Nanobody substitutions against a DUF4160 domain-containing protein

The target is a DUF4160 domain-containing protein: MPQILRIGPYTIYFWSNENNPLEPIHVHIAEGTPSENATKIWITSTGKTLLSNNSSHIPDRILRKIMRIIESNSAAIIEKWINQFGEIRYFC

The starting binder is a nanobody, numbered sequentially along its chain: EVQLVESGGGLVQPGGSLRLSCAASGFTFSMQIMSWVRQAPGKGLEWVATIVNFGSHIDYVDSVKGRFTISRDNAKKSLYLQMNSLRAEDTAVYYCAKGAVRRDPPDSRGQGTLVTVSS

A model of the two together, with the target as the first chain:
Amino acid sequence: MPQILRIGPYTIYFWSNENNPLEPIHVHIAEGTPSENATKIWITSTGKTLLSNNSSHIPDRILRKIMRIIESNSAAIIEKWINQFGEIRYFC
Amino acid sequence: EVQLVESGGGLVQPGGSLRLSCAASGFTFSMQIMSWVRQAPGKGLEWVATIVNFGSHIDYVDSVKGRFTISRDNAKKSLYLQMNSLRAEDTAVYYCAKGAVRRDPPDSRGQGTLVTVSS
């Protein structure tokens, strides 16, 4: 499981075992330890972010800040995803 | 605190049209991907359509493509489904849903609005 970023108490990551079938590129956000019901964020082909769900119940103000930071790092995240899975699809 | 209230369902003949509405509150509507899902009598939930934050990307289940149009008005915190050329198999309770996409379960949904297509 590649940890991509840490922002204060929040860990941004993706699961290394998403190969059947491979979902569009996304990251999770959890406070502390990665969990099954973590917030899910799609990364678009233009490097923007879309909120799928906020299952970690991150306050909206904080979530917006994290999403902007994810956008600023989208190229590095995409590279890590391609290195992990060998291919990439985008939600949009 | 999250509330989704669907309306606009009813009885319609095959080939007819209906427009469903959903009023949302208790969350930042413009941050959220929104979807319609439906449940036919005795069946499970079926994803129908998804629209992203500002409408730049829209996706539909194949069975409704070309007949249904999803839209949103972020100022009114409202989601819509225009349903044209209705068929008997479209009979279902229709739900407005937060974050429901083809393979993800919805965060929340409303109580639903019944659409009956019958001659």

All structures and outcomes are computed rather than measured, with each effect drawn from a comparison of predicted interfaces.

What V52I does, in the first step, is reduce predicted binding relative to the template, meaning the best design so far. The binder's V52, in CDR2, rests against target L50 and F91. With isoleucine, the binder can no longer be placed reliably, which suggests that this hydrophobic spot has little room for an extra carbon. The starting design remains the template.

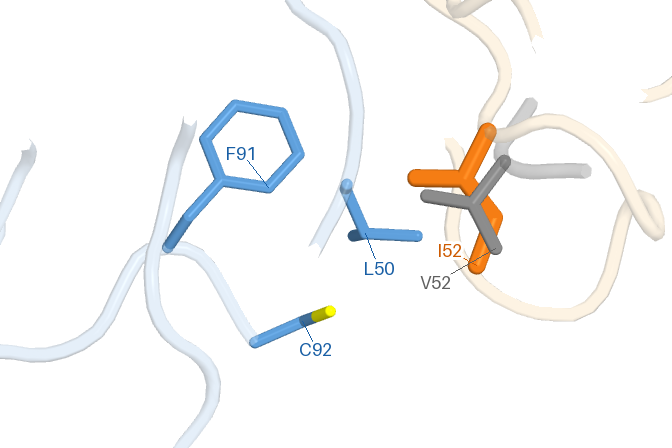
V52I beside target L50, F91 and C92, with the old side chain in gray, the new one in orange and target residues in blue. These views use one predicted model apiece and draw its polar contacts as dashes; only those that persist from model to model count as bonds in the text.

The next step tries T28H with M31K, and modelled binding drops sharply. In the template's CDR1, T28 hydrogen-bonds to target D60, while M31 lies against target D60, L63 and R64 on a helix. The variant gives no dependable pose. Lysine may be repelled by target R64, but histidine could also be at fault. Neither is kept.

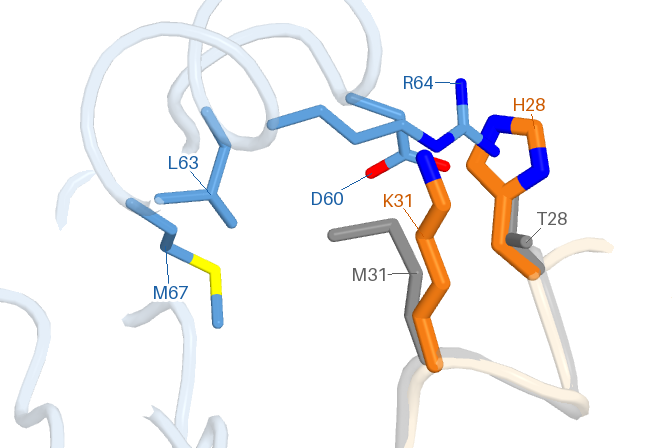
T28H and M31K overlaid on the template's pose, near target D60, L63, R64 and M67.

For G99T, the predicted interface is far worse than the template's. The binder's G99, in CDR3, only grazes target S52, and with threonine the complex becomes uncertain. Glycine probably permits a close approach or a backbone shape that a branched side chain prevents, so it stays.

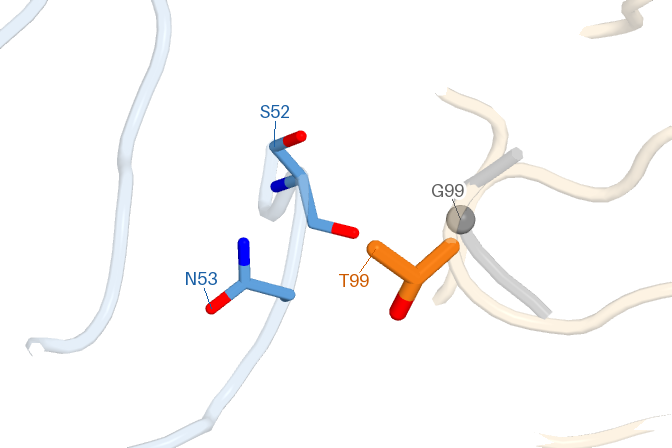
G99T overlaid on the template's pose, near target S52 and N53.

With T28K and D107S in place, the binder is expected to bind far less well. In the template, T28 bonds to target D60, and D107 in CDR3 leans on target N53. The variant has no trustworthy pose from which to apportion the damage, and both substitutions are discarded.

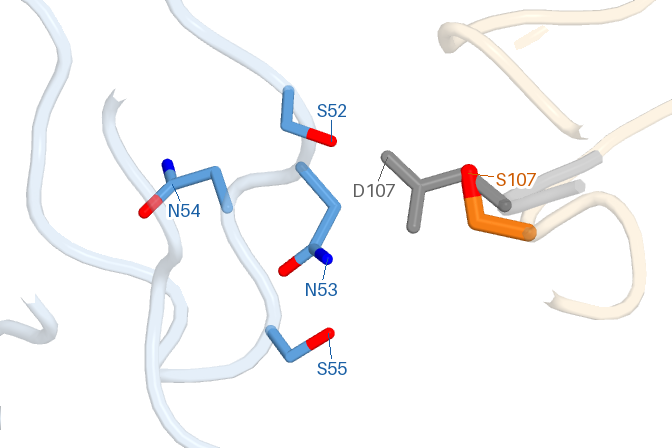
D107S overlaid on the template's pose, near target S52, N53, N54 and S55.

If Q32Y and T50D are introduced, the computed verdict is improvement. The binder's Q32 touches target L51 and hydrogen-bonds to the backbone of target S52. Tyrosine keeps the first contact and trades the second for hydrogen bonds to target N54 and D60, while binder A100 gains a backbone bond to target S52. Binder position 50, in CDR2, only brushes target F91 before and after. The visible changes center on the tyrosine, but the credit cannot be divided. Both substitutions enter the template.

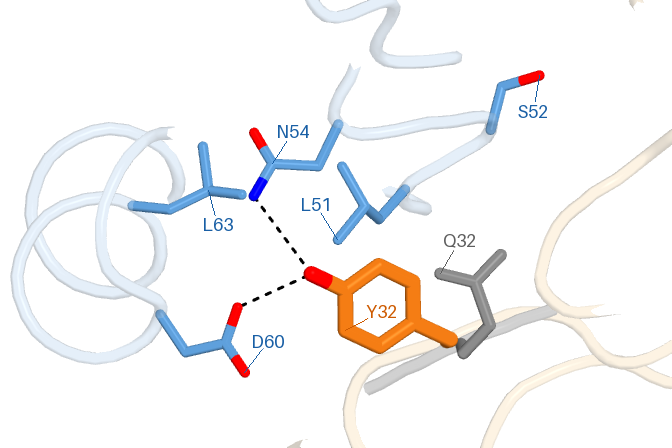
Q32Y among target L51, S52, N54, D60 and L63.

R103Y leaves the nanobody a stronger predicted binder. Arginine at this CDR3 position touches target P21 and E23, whereas tyrosine settles against target E23, P24, W42 and F91. Binder A100 also gains contact with target W42, although CDR1 loses some hydrogen bonding. A flat aromatic ring likely suits this patch of proline and aromatic residues better than a flexible, charged chain does. Y103 joins the template.

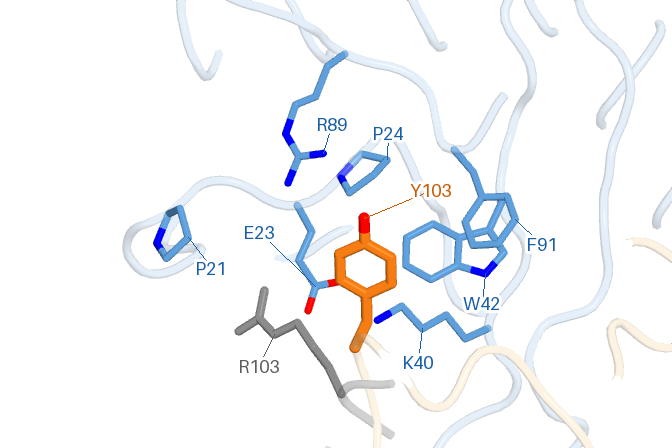
R103Y among target P21, E23, P24, W42 and F91.

What I33L and Y103S do together is greatly reduce predicted binding. The binder's I33, in CDR1, touches target L50 and F91, but leucine reaches only the latter. Serine hardly meets target E23 and gives up the ring's other contacts. Lost packing in both loops is the likely cause, and the template stands.

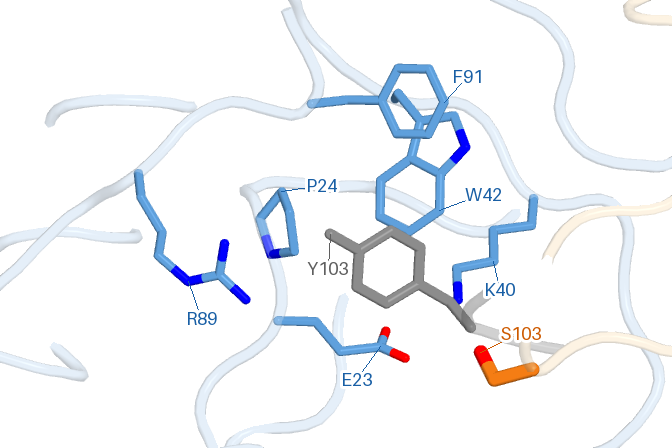
Y103S near target E23, P24, W42 and F91.

When D50E is tried with Y103S, modelled binding drops. Glutamate, like aspartate, only skims target F91, and serine again vacates the aromatic patch. The loss is milder than in the previous step, hinting that I33L carries a cost of its own, although binder I33 loses touch with target L50 here too. Neither substitution is kept.

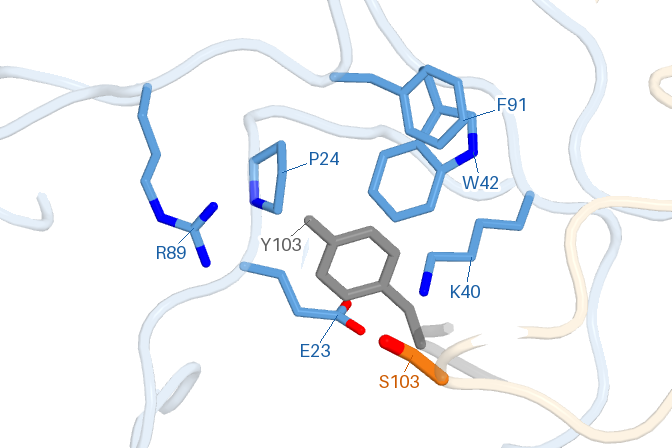
Y103S with target E23, P24, K40, W42, R89 and F91.

For M31L with Y103D, the computed interface is much worse than the template's. Leucine keeps methionine's contacts with target L51 and D60, but exchanges target L63 and R64 for M67. Aspartate finds no lasting partner where the tyrosine sat. Losing the ring probably matters, and the altered fit on the helix may add to it. The template is unchanged.

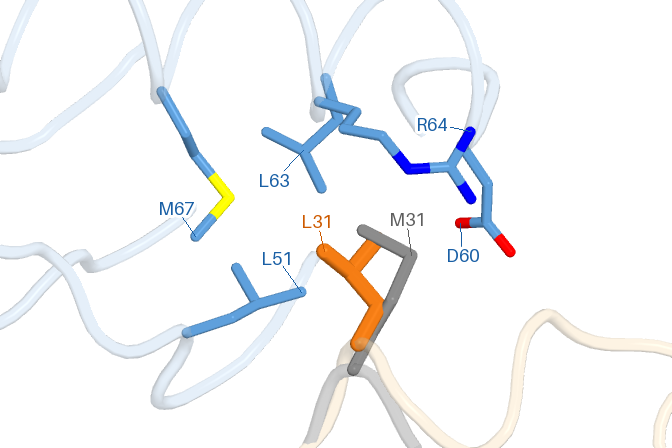
M31L beside target L51, D60, L63, R64 and M67.

With T28L and Y103D in place, the binder is expected to bind less well. Leucine lacks threonine's hydroxyl, but touches target D60 and bonds to it through the backbone. Aspartate removes the ring and puts a negative charge near the target's negative E23. New hydrogen bonds from binder Y32 to target N54 and D60 apparently cannot compensate, and the pair is set aside.

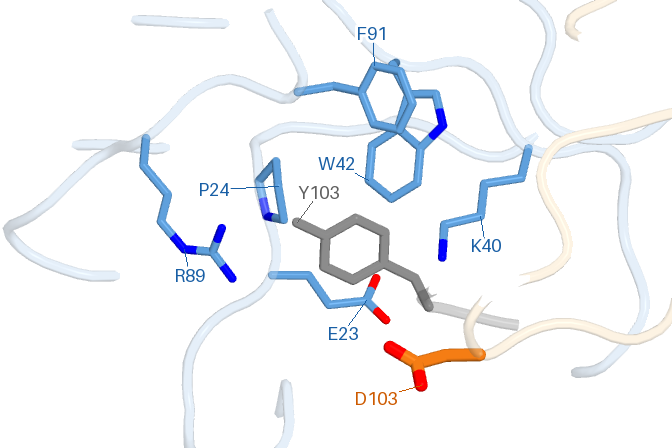
Y103D near target E23, P24, W42 and F91.

If Y32T and A100V are introduced, the predicted verdict is little or no change. Threonine gives up the tyrosine's contacts with target L51, N53 and N54, while valine in CDR3 touches target W42 and F91 just as alanine does. Either the binder's Y32 contributes little, or valine offsets its loss. The template stays as it is.

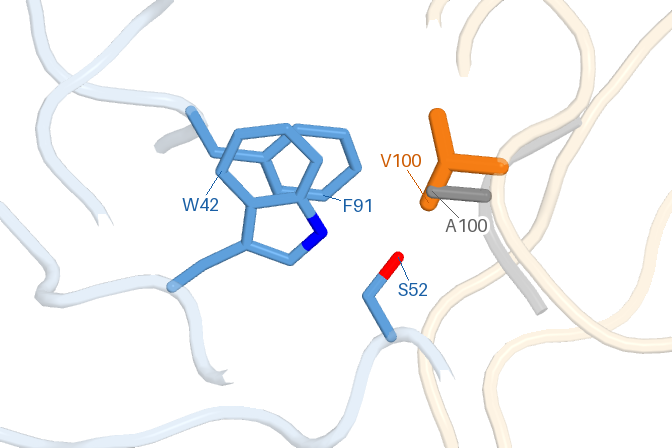
A100V beside target W42, S52 and F91.

G99Y with D104E leaves the nanobody a far weaker predicted binder, with no reliable pose. In the template's CDR3, D104 forms a salt bridge with target K40, and glutamate keeps that charge on a longer arm. Since threonine alone is so damaging at binder position 99, the bulkier tyrosine is the likelier culprit, though D104E is not cleared. Both are dropped.

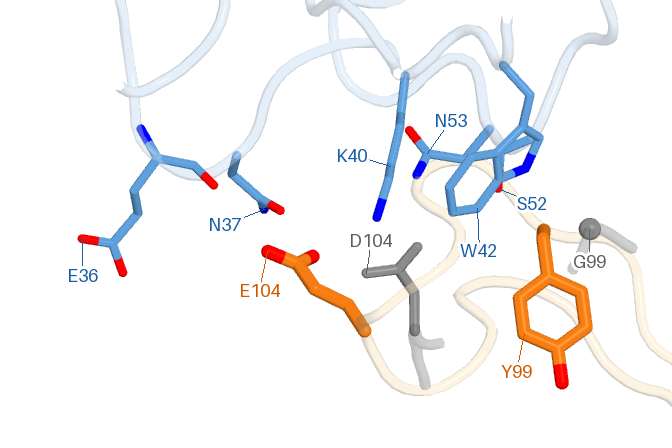
G99Y and D104E overlaid on the template's pose, near target K40, W42, S52 and N53.

What I33V and D50N do is reduce predicted binding. The shorter valine makes a backbone hydrogen bond with target L51 but loses isoleucine's packing against target L50 and F91. Asparagine, like aspartate, scarcely reaches target F91. Lost hydrophobic contact is a plausible cause, although the removed charge may count too. The template keeps I33 and D50.

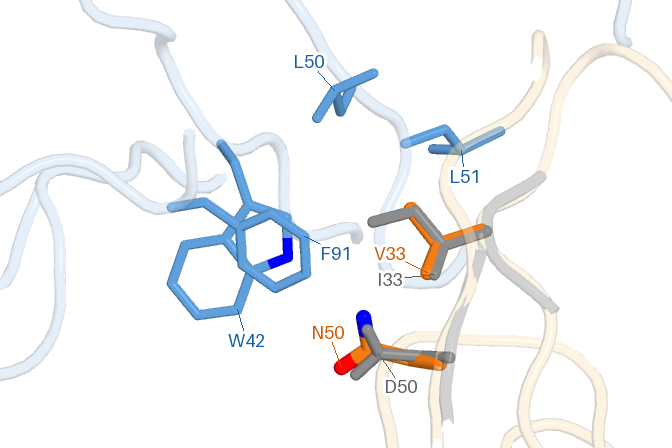
I33V and D50N near target W42, L50, L51 and F91.

The next step tries D50Y with Y103T, and modelled binding falls steeply. The new tyrosine does lie against target F91, but threonine holds no stable contact, and binder A100 and R102 lose target W42 and F91 respectively. A ring at binder position 50 seems no replacement for one at 103, and neither substitution is kept.

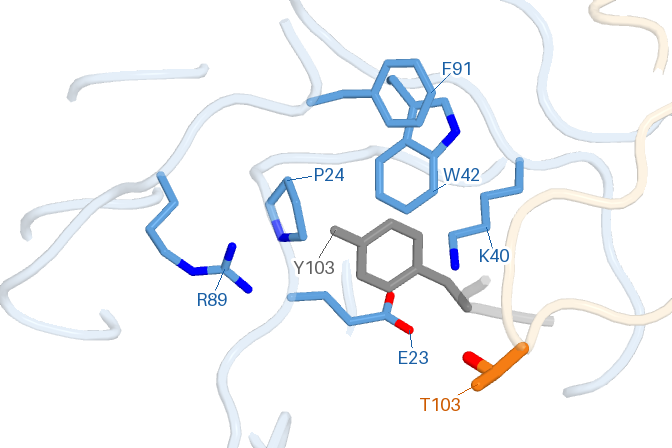
Y103T near target E23, P24, W42 and F91.

For R102K with D107N, both in CDR3, the predicted interface is about equal to the template's. Lysine loses arginine's contact with target F91, while asparagine turns a glancing approach to target S55 into a hydrogen bond. These effects may be small or may cancel, and the template is retained.

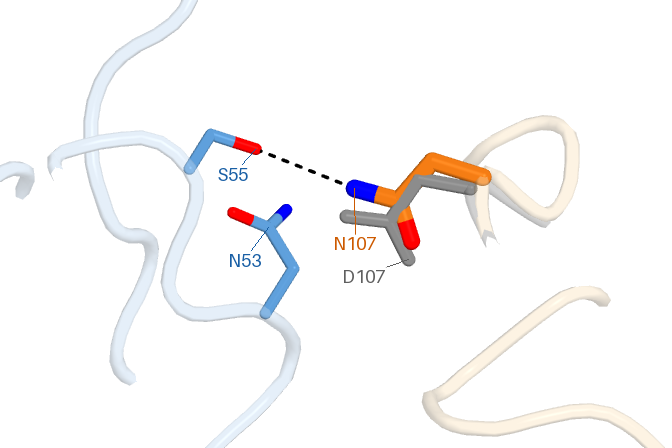
D107N beside target N53 and S55.

With S30D and Y32Q in place, the binder is expected to bind better. Serine has no regular partner, but aspartate forms a salt bridge from CDR1 to target R64 on the helix. Glutamine, the starting residue, gives up the ring's packing and restores the bond to the backbone of target S52, while binder I33 regains target L51. The charge pair is an attractive explanation, though it is not tested alone. Both substitutions are carried forward.

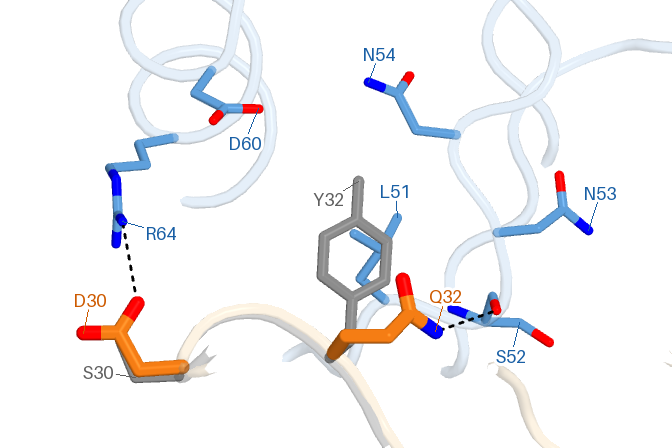
S30D and Y32Q among target L51, S52, N53, N54, D60 and R64.

If F54D and A100V are introduced, the computed verdict is improvement. Binder position 54, in CDR2, has no persistent target contact with either side chain. Valine keeps alanine's contacts with target W42 and F91, and may fill that space more fully. Binder I33 gains a backbone bond to target L51, while binder R102 and Y103 lose target F91. The contacts do not clearly explain the gain, and both substitutions enter the template.

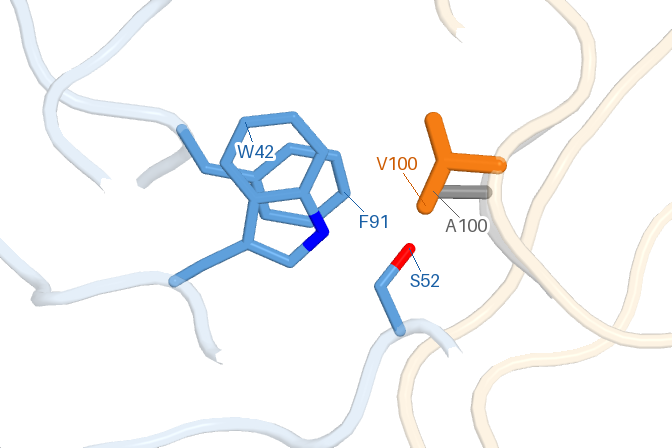
A100V with target W42, S52 and F91.

This template is the best design overall, with a confidently modelled interface and far better predicted binding than the start. It differs from the start by S30D, T50D, F54D, A100V and R103Y: EVQLVESGGGLVQPGGSLRLSCAASGFTFDMQIMSWVRQAPGKGLEWVADIVNDGSHIDYVDSVKGRFTISRDNAKKSLYLQMNSLRAEDTAVYYCAKGVVRYDPPDSRGQGTLVTVSS

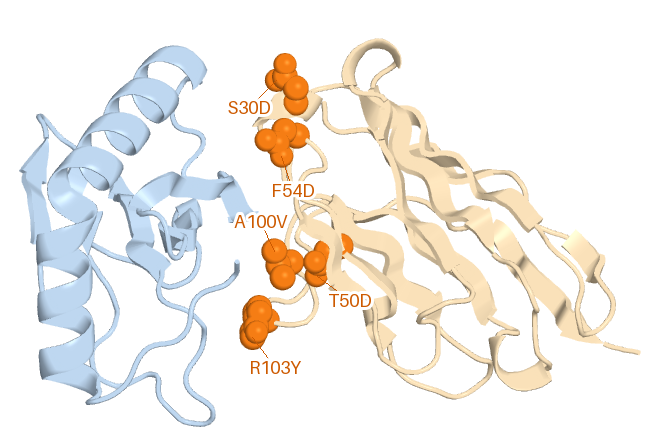
The whole final complex, with the target in pale blue, the binder in pale orange and side chains that differ from the start as orange spheres.

The predictions favor a binder that covers the target's hydrophobic surface at W42, L50, L51 and F91 with closely fitting side chains. The clearest case is tyrosine at binder position 103, which improves the design on its own and, in the final complex, lies against target E23, P24 and W42 and hydrogen-bonds to target R89. The binder's I33, V52 and V100 supply aliphatic packing around target F91, its H57 touches target C92, and its M31 stretches from target L51 to the helix.

Around this core, the predictions favor matched polar partners: binder T28 with target D60, binder Q32 with the backbone of target S52, binder D104 with target K40, and binder D107 with target S55. Aspartates at binder positions 30, 50 and 54 each arrive in a favorable pair, so their separate worth is unknown, and the salt bridge to target R64 is not among the final model's main contacts.

The predictions argue most directly against replacing the binder's G99 or enlarging its V52 to isoleucine. Every variant with a small polar or acidic residue at binder position 103 also fares worse. With less certainty, because they come only in pairs, lysine or histidine at binder position 28 and departures from the binder's M31 or I33 are best avoided too.